# A minibinder and its interface with a TF-B3 protein

The target was the TF-B3 domain-containing protein from Morella rubra.

Target sequence: MAEAVNMNLAWGATEKVAGLADNRIYSLGLGHQCPRCLDTPNVKSGPEYLLLEKKLCDNDITESHGIYIRKEDEPKVPKANFPFFDESMQLKAMQFHRGDKYYLRGKGWKKFAREKMLDIGDTVKIFALRCQSCEEIRGCMIKAYKKVNALTFDVHG

Starting binder: QSITEDEAYTFLMKLQNAASDDPEARAALRWFHSRSKEQQLQILEIISGLKRKALSEAEESGDEEQIAAYRQALEQTAKNVRKVEAQ

A model of the two together, with the target as the first chain:
């Protein structure tokens, strides 16, 4: 038997560490187990789990408690609310809001943006965290992408 | 007397992506140069800490482009520290 590919499993053979360029398995903890599968609280994510991405505008940064979701991206927003996590799997106090206009908002957005030094023109991507067994969405992950060279400056001018 | 994290963050954000003739960036640099050498080093250490935290998170997620971006940003901060120390 190919134990290197054992699902549970041979992480070295088929699962690539990344969460960025490759698929990855995460644990959501006991309170987030999939109720339908009665599985462990393991979820998958990676580049193919991208729900949407947003290049940040001024309003997302300066006056907002959240990110405005463009009309073209509204169909990509999950219909139910799920917990949000950062790349380190820390829970973030933010959520999709679905009215006449859609937003991703919450107290955690400003904190996240500050931690990542986000500014106009940087990008955030939101990925689904899907149950390892049944592929149902169980959470969302937010990831920040700084523009290359954005944080370089010379104190002499 | 001590530089706060908010002051250092504000300085960083005013210089981030600034055009060469941006008056707000020029004012931020004037503010920086009117600080003592000790305060200038405090500002740069706080900025370095923010960049190191972001780099650590990028390394954990394996995002090579972001790793490169934050490493470059840290190298520039180290260069700035050496410039201040040489004054």
């Amino acid at each position: 038997m190919a134990e290197a590919v054992n699902m549970n499993l041979a992480w070295g053979a088929t699962e690539k560490v990344a969460g960025l360029a490759d698929n990855r398995i995460y644990s959501l903890g006991l309170g987030h187990q999939c109720p339908r599968c009665l599985d462990t609280p393991n979820v998958k994510s990676g580049p193919e789990y991208l729900l949407l991405e947003k290049k940040l505008c001024d309003n997302d940064i300066t006056e907002s408690h959240g990110i405005y979701i463009r009309k073209e991206d509204e169909p990509k927003v999950p219909k139910a609310n799920f917990p949000f996590f950062d790349e380190s799997m820390q829970l973030k106090a933010m959520q999709f809001h679905r009215g006449d206009k859609y937003y991703l908002r919450g107290k955690g957005w400003k904190k996240f943006a500050r931690e990542k030094m986000l500014d106009i023109g940087d990008t955030v991507k939101i990925f689904a965290l899907r149950c390892q067994s049944c592929e149902e969405i169980r959470g969302c992950m937010i990831k920040a992408y700084k523009k290359v060279n954005a944080l370089t400056f010379d104190v002499h001018g | 007397q001590s530089i706060t994290e908010d002051e250092a963050y504000t300085f960083l954000m005013k210089l981030q992506n600034a055009a060469s003739d941006d008056p707000e960036a020029r004012a931020a640099l004037r503010w920086f140069h009117s600080r003592s050498k000790e305060q200038q080093l405090q500002i740069l250490e706080i900025i370095s800490g923010l960049k190191r935290k972001a780099l650590s998170e990028a390394e954990e997620s394996g995002d090579e482009e972001q790793i490169a971006a934050y490493r470059q940003a840290l190298e520039q901060t180290a260069k700035n520290v050496r410039k201040v120390e040489a004054q």

All structures and binding changes here were computed, not measured.

## The helices facing target Arg114, Glu87 and Tyr145

The first mutant changed binder Tyr9 to His, Ala54 to Met, Ser61 to Ala and Ala69 to Ser. On the target, Tyr9 had rested against Arg114, Ser61 had hydrogen-bonded to Glu87, and the alanines had grazed Met117 and Val148. Here the mutations sharply lowered predicted binding. No reliable pose emerged and no single mutation could be blamed, so the starting design remained the reference, the best binder so far.

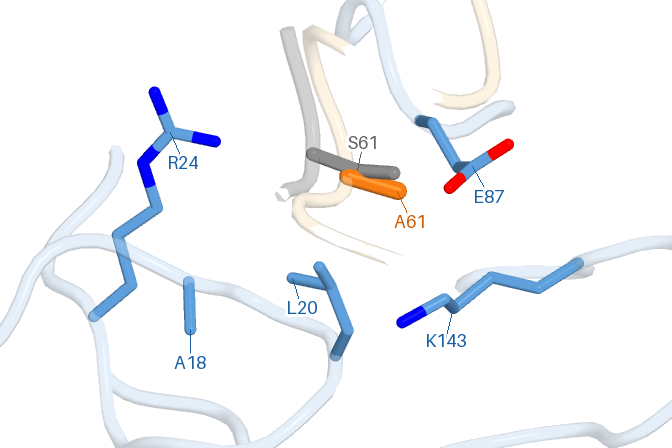
Ser61 to Ala, overlaid on the earlier pose near target Arg24 and Glu87, with the old side chain gray, the new orange and target residues blue. In every panel, a dashed line is a polar contact in that particular model; the text goes by what most predictions agree on, which may be fewer bonds.

Binder Gln66 to Val replaced a side chain that lay against target Tyr145 and hydrogen-bonded to the Lys146 backbone. The predicted outcome was a greatly destabilized complex, with no dependable pose. Valine is shorter and has no amide, so it probably lacked the reach and polarity this site needed.

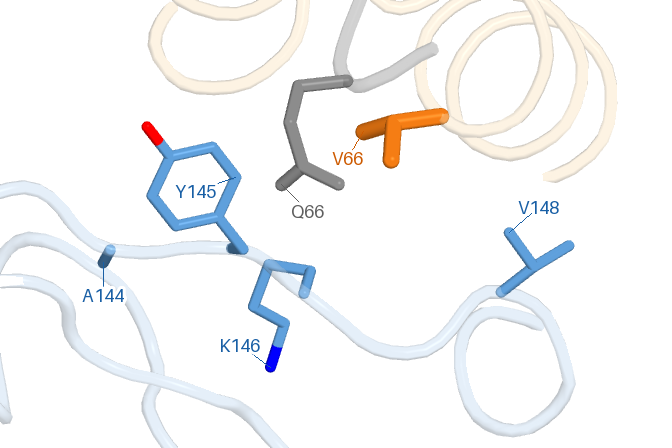
Gln66 to Val beside target Tyr145 and Lys146.

Binder Tyr9 to Phe removed the hydroxyl from the ring resting on target Arg114. Against the reference, this mutant was predicted to be the stronger binder, and it took over that role. The ring still met Arg114, although binder Phe11 lost contact with target Phe153. The hydroxyl seemed dispensable, but the contacts did not explain the gain.

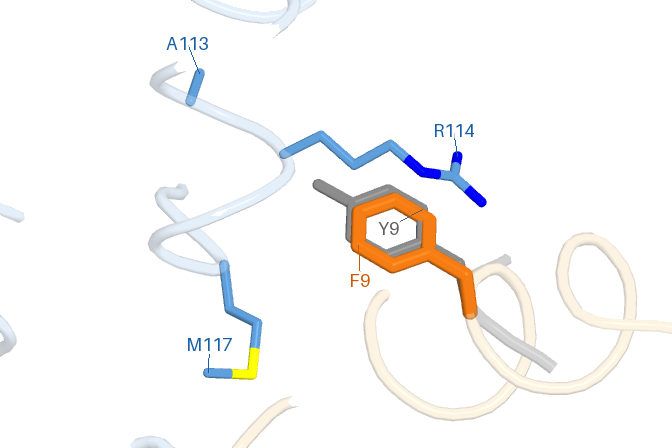
Tyr9 to Phe beside target Arg114 and Met117.

Binder Glu57 to Pro removed an acid that formed a salt bridge with target Lys116 but also sat near target Asp86 and Glu115. The mutation seemed to help modelled binding and was carried forward. Proline settled against target Glu87, and binder Phe11 regained target Phe153. Relief from like-charge repulsion may have outweighed both the lost bridge and proline's usual cost in a helix.

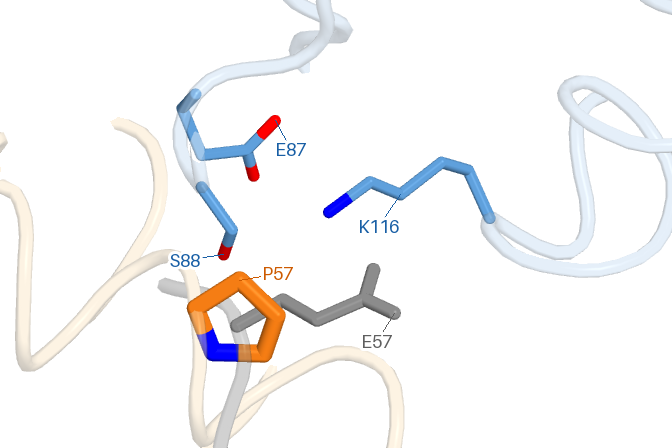
Glu57 to Pro near target Glu87 and Lys116.

## Helix 4 and the loop before it

The next mutant combined binder Glu5 to Ile, Pro57 to Arg, Gln72 to Asn and Lys83 to Ile. In that order, the old residues had brushed target Arg114, touched Glu87, hydrogen-bonded to Asn149 and paired with Asp154. Together the mutations gave a binder expected to be far poorer than the reference. Without a trustworthy pose, the cause stayed unclear.

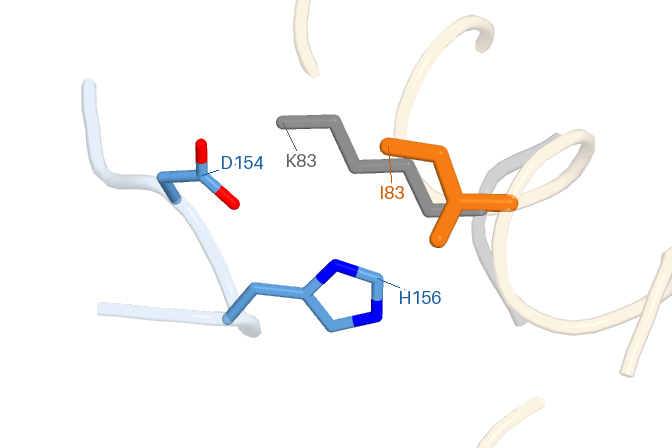
Lys83 to Ile, overlaid on the earlier pose near target Asp154 and His156.

Binder Ala73 to Gln enlarged a residue nestled against target Leu151. With this mutation, predicted binding weakened greatly, and the binder could not be placed reliably. A long polar side chain probably did not fit where a methyl group had met the leucine.

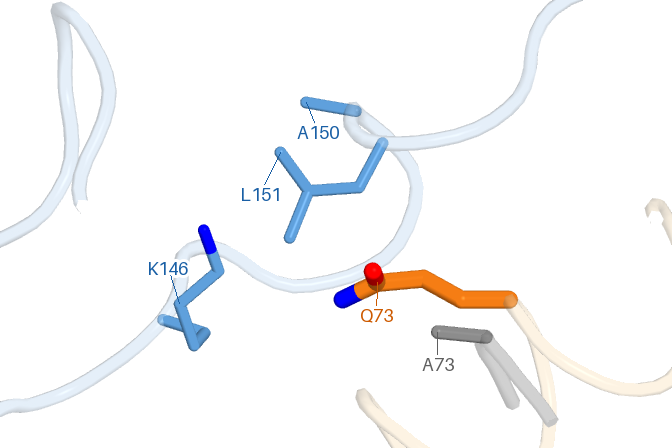
Ala73 to Gln beside target Ala150 and Leu151.

Binder Asp63 to Met altered a loop residue that formed a salt bridge with target Lys143 and a hydrogen bond with Tyr145. Here the mutation lowered computed binding steeply and left the pose uncertain. Methionine can replace neither interaction, which suggested that the carboxylate anchored this loop.

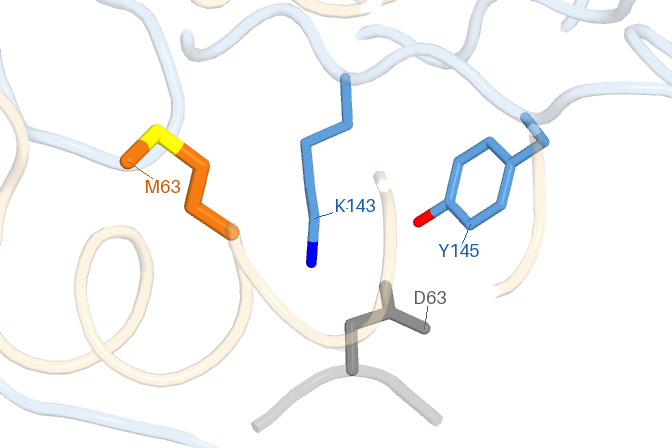
Asp63 to Met, overlaid on the earlier pose beside target Lys143 and Tyr145.

Binder Lys83 to Leu removed a salt bridge to target Asp154. This left the complex's predicted stability about unchanged, and the reference kept its lysine. Leucine leaned on target Val155 instead, so nonpolar contact may have made up for the missing charge pair.

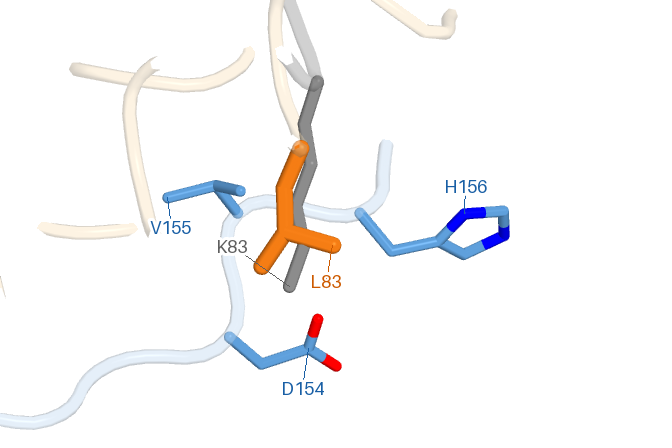
Lys83 to Leu near target Asp154 and Val155.

## Around target Lys116 and Met117

Binder Ala54 to Gln lengthened a residue that only skimmed target Glu115, Lys116 and Met117. It seemed to hurt modelled binding badly. Glutamine hydrogen-bonded to Lys116 and the Glu115 backbone, but binder Leu12 and Gln16 came away from target Leu151, and binder Asp63 lost its bond to target Tyr145. Making room for it probably disturbed the wider fit.

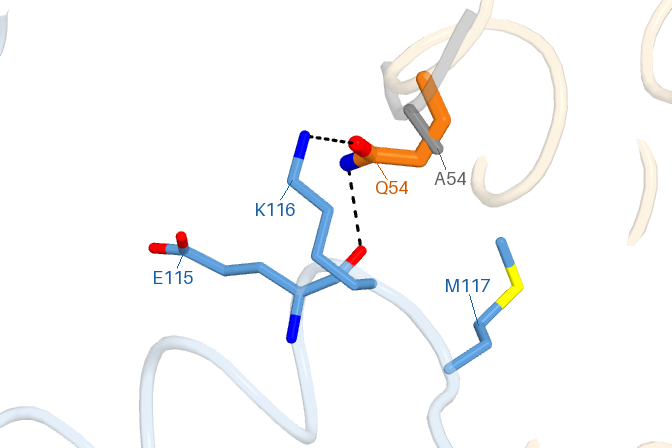
Ala54 to Gln beside target Glu115, Lys116 and Met117.

Binder Ala54 to Val put a branched, nonpolar group at the same lightly touching position. The result was predicted to be a far poorer binder than the reference. Valine contacted target Lys116, Met117 and Lys146, but the pose shifted and binder Glu60 lost its backbone bond to target Arg24. Since polar and nonpolar replacements both suffered, size was the likely problem.

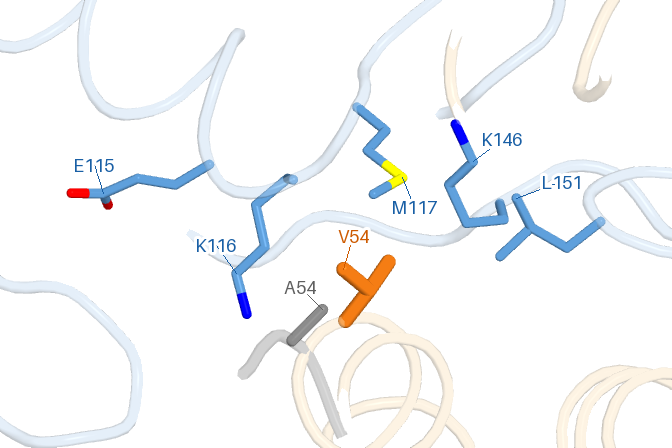
Ala54 to Val among target Lys116, Met117 and Lys146.

Another mutant changed binder Phe9 to Trp, Gln16 to Met, Lys83 to Arg and Gln87 to Thr. On the target, Phe9 had touched Arg114, Gln16 had hydrogen-bonded to Lys146 and the Met117 backbone, and Lys83 had paired with Asp154; Gln87 had no steady partner. With these mutations, predicted binding weakened greatly. Trp9 stayed on Arg114, Met16 made only packing contacts, and Arg83 traded the bridge for contact with target His156. The lost polar bonds may have contributed, though the effects could not be separated.

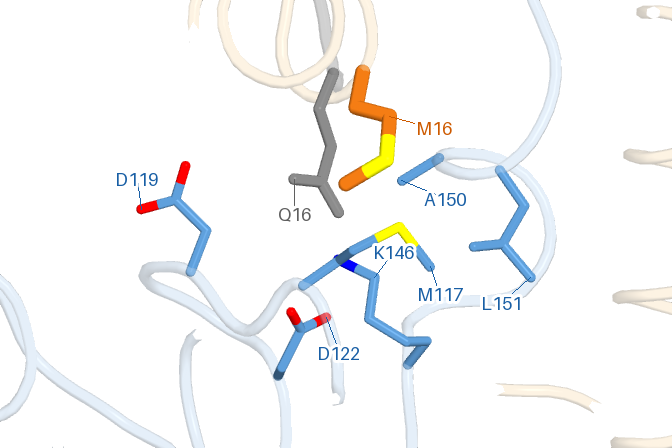
Gln16 to Met near target Met117, Lys146 and Leu151.

## The junction of helices 3 and 4

Binder Phe9 to Val, Lys51 to Glu, Glu60 to Lys and Ser61 to Ile came together. Phe9 had met target Arg114, Lys51 had touched target Met117 and bonded to the Leu151 backbone, and the other two had bonded to target Arg24 through their backbones. Here the mutations lowered expected binding severely. No credible pose was found, leaving open whether the charge reversals or the new shapes were responsible.

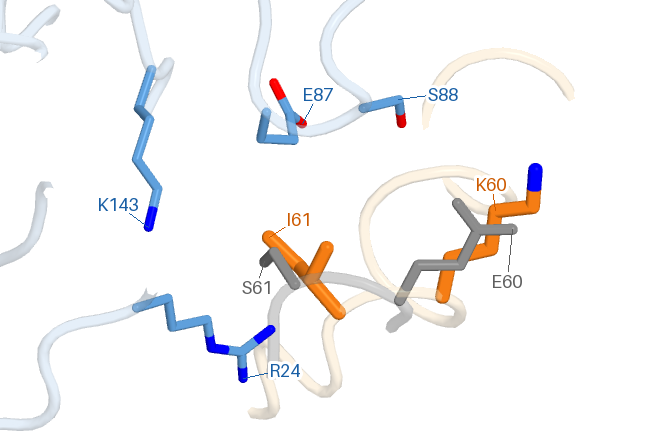
Ser61 to Ile and Glu60 to Lys near target Arg24, Glu87 and Ser88.

Binder Glu65 to Lys reversed the charge of a residue that paired with target Lys125 and lay against Tyr145. The computed outcome was a strongly destabilized complex. The lysine found no lasting partner, and nearby binder Asp63 and Gln66 lost their existing hydrogen bonds, though Gln66 gained another. Repulsion from Lys125 probably unsettled this polar network.

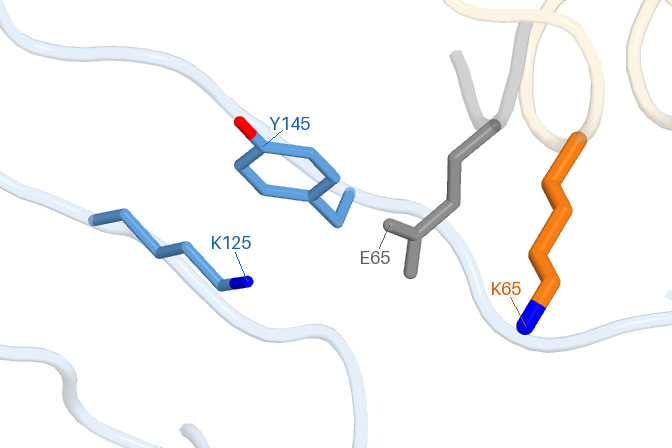
Glu65 to Lys beside target Lys125 and Tyr145.

The following mutant carried binder Phe32 to Leu, Lys51 to Glu, Glu64 to Ile and Gln87 to Ser. Phe32 had touched target Val155 and Lys51 had engaged target Met117 and Leu151, while Glu64 and Gln87 had no steady contacts. Compared with the reference, this was predicted to be the stronger binder, and all four mutations were kept. On the target, Leu32 retained Val155, Glu51 only grazed Met117, and Ile64 reached Gly19; Ser87 stayed free. Binder Leu44 also gained target Phe153 and Val155, and binder Glu5 paired with target Arg114. Added nonpolar packing may have helped, but no mutation could be credited alone.

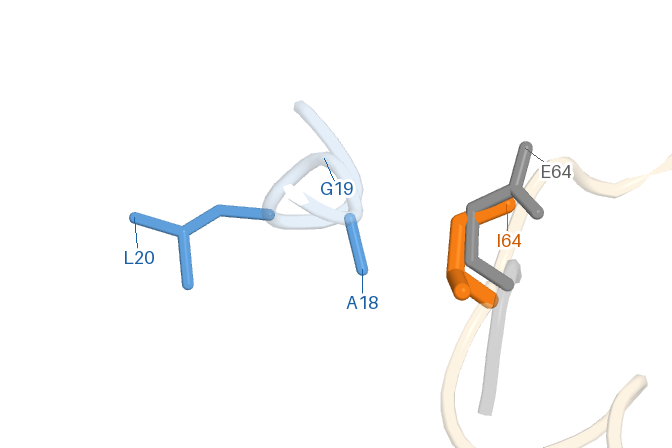
Glu64 to Ile beside target Ala18, Gly19 and Leu20.

Binder Gln66 to Phe replaced an amide that by now hydrogen-bonded to target Glu87 and the Ala144 backbone. This was expected to give a far poorer binder than the reference, and no firm pose emerged. Like valine earlier, phenylalanine lacked hydrogen-bonding groups, which pointed to a need for polarity here.

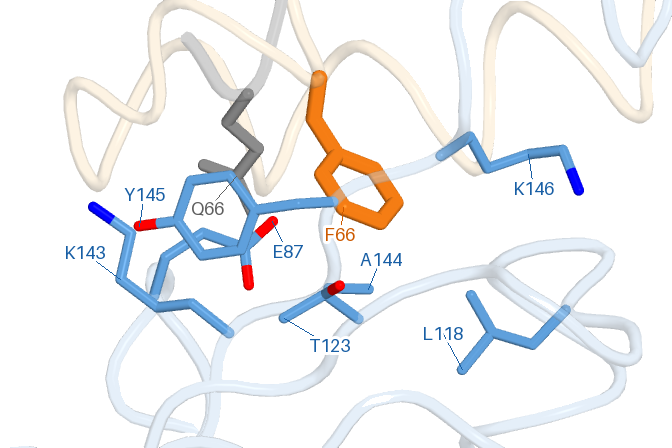
Gln66 to Phe, overlaid on the earlier pose near target Glu87, Ala144 and Tyr145.

Binder Pro57 to Glu restored the original residue where proline had touched target Glu87. With this reversal, modelled binding weakened greatly. The salt bridge to target Lys116 returned, but so did the closeness to target Asp86 and Glu115. This again suggested that the acidic neighbours cost more than the bridge repaid, although proline's backbone shape may also have mattered.

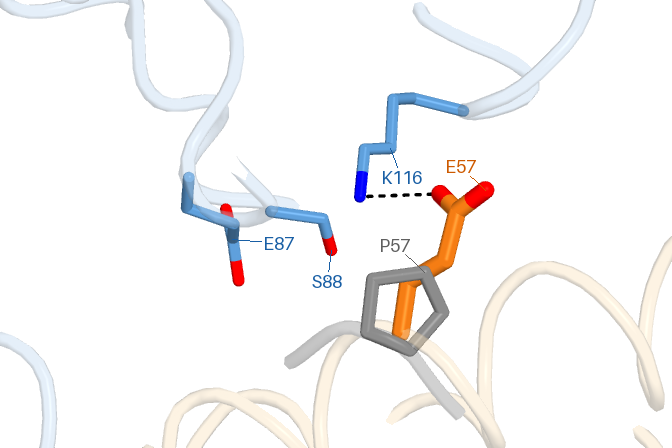
Pro57 to Glu near target Glu87 and Lys116.

## The target's tail around Phe153

Binder Phe9 to Glu, Gln16 to His, Ile47 to Arg and Ile64 to Leu were combined. On the target, Phe9 had touched Arg114, Gln16 had bonded to Met117 and Lys146, Ile47 had met Phe153, and Ile64 had reached Gly19. Here the mutations sharply lowered predicted binding. Glu9 paired with Arg114, His16 bonded to target Asp119 and Arg47 to the target Leu151 backbone. However, Leu64 had no steady contact, and binder Phe11 and Leu12 lost packing against the tail. The new polar contacts apparently did not repay the losses, though no single cause was isolated.

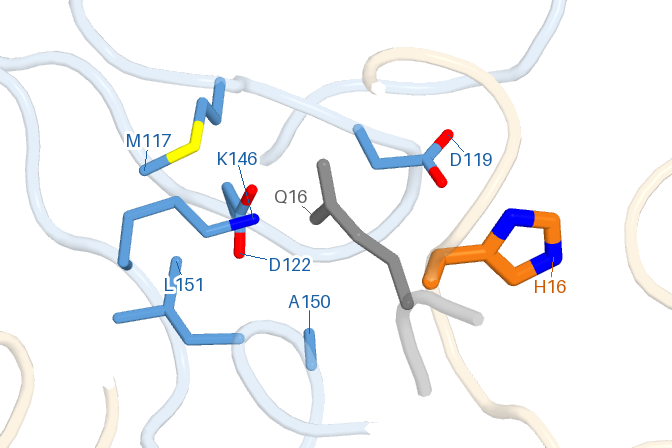
Gln16 to His near target Met117, Asp119 and Lys146.

Binder Asn80 to Phe removed an amide that hydrogen-bonded to the backbone of target Phe153 and Val155. The predicted outcome was a much less stable complex. The ring lay against Phe153, but the pose moved and binder Glu5, Leu12 and Met13 lost contacts. Asparagine had probably held the tail in place, as a bulky ring could not.

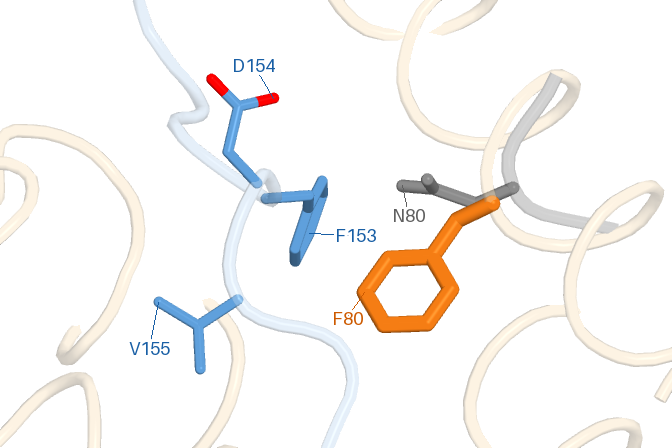
Asn80 to Phe beside target Phe153 and Val155.

## The interface as a whole

The best design carried Tyr9 to Phe, Phe32 to Leu, Lys51 to Glu, Glu57 to Pro, Glu64 to Ile and Gln87 to Ser. It was predicted to bind far better than the starting design, with a confidently modelled interface.

Final binder: QSITEDEAFTFLMKLQNAASDDPEARAALRWLHSRSKEQQLQILEIISGLERKALSPAEESGDIEQIAAYRQALEQTAKNVRKVEAS

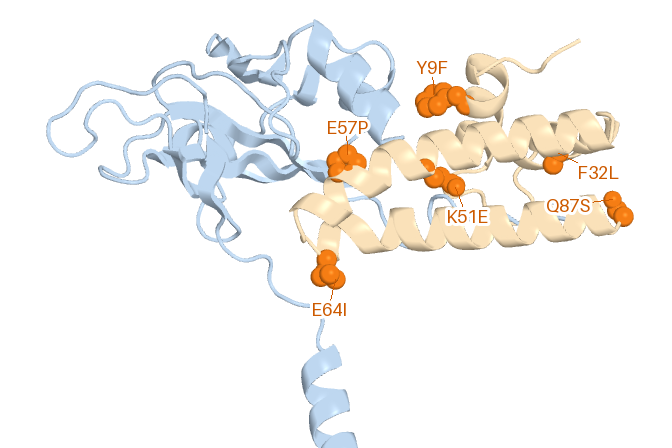
The final complex, with the target pale blue, the binder pale orange and side chains that differ from the start as orange spheres.

The predictions favored a binder that surrounded the target's tail residues Leu151, Phe153 and Val155 with nonpolar side chains, at binder positions 11, 12, 15, 32, 44 and 47, while Asn80 hydrogen-bonded to the tail's backbone. They also favored a matched polar patch: binder Asp63 for target Lys143 and Tyr145, binder Glu65 for target Lys125, and binder Gln66 for target Glu87 and Ala144.

Elsewhere on the binder, Phe was preferred to Tyr at position 9, against target Arg114, and Pro to Glu at 57, near the target's acids. Positions 54 and 73 did best as small alanines, whereas 83 tolerated leucine. The changes to avoid, by these predictions, were enlarging those alanines, placing an acid at 57 or a positive charge at 65, and making 63, 66 or 80 nonpolar.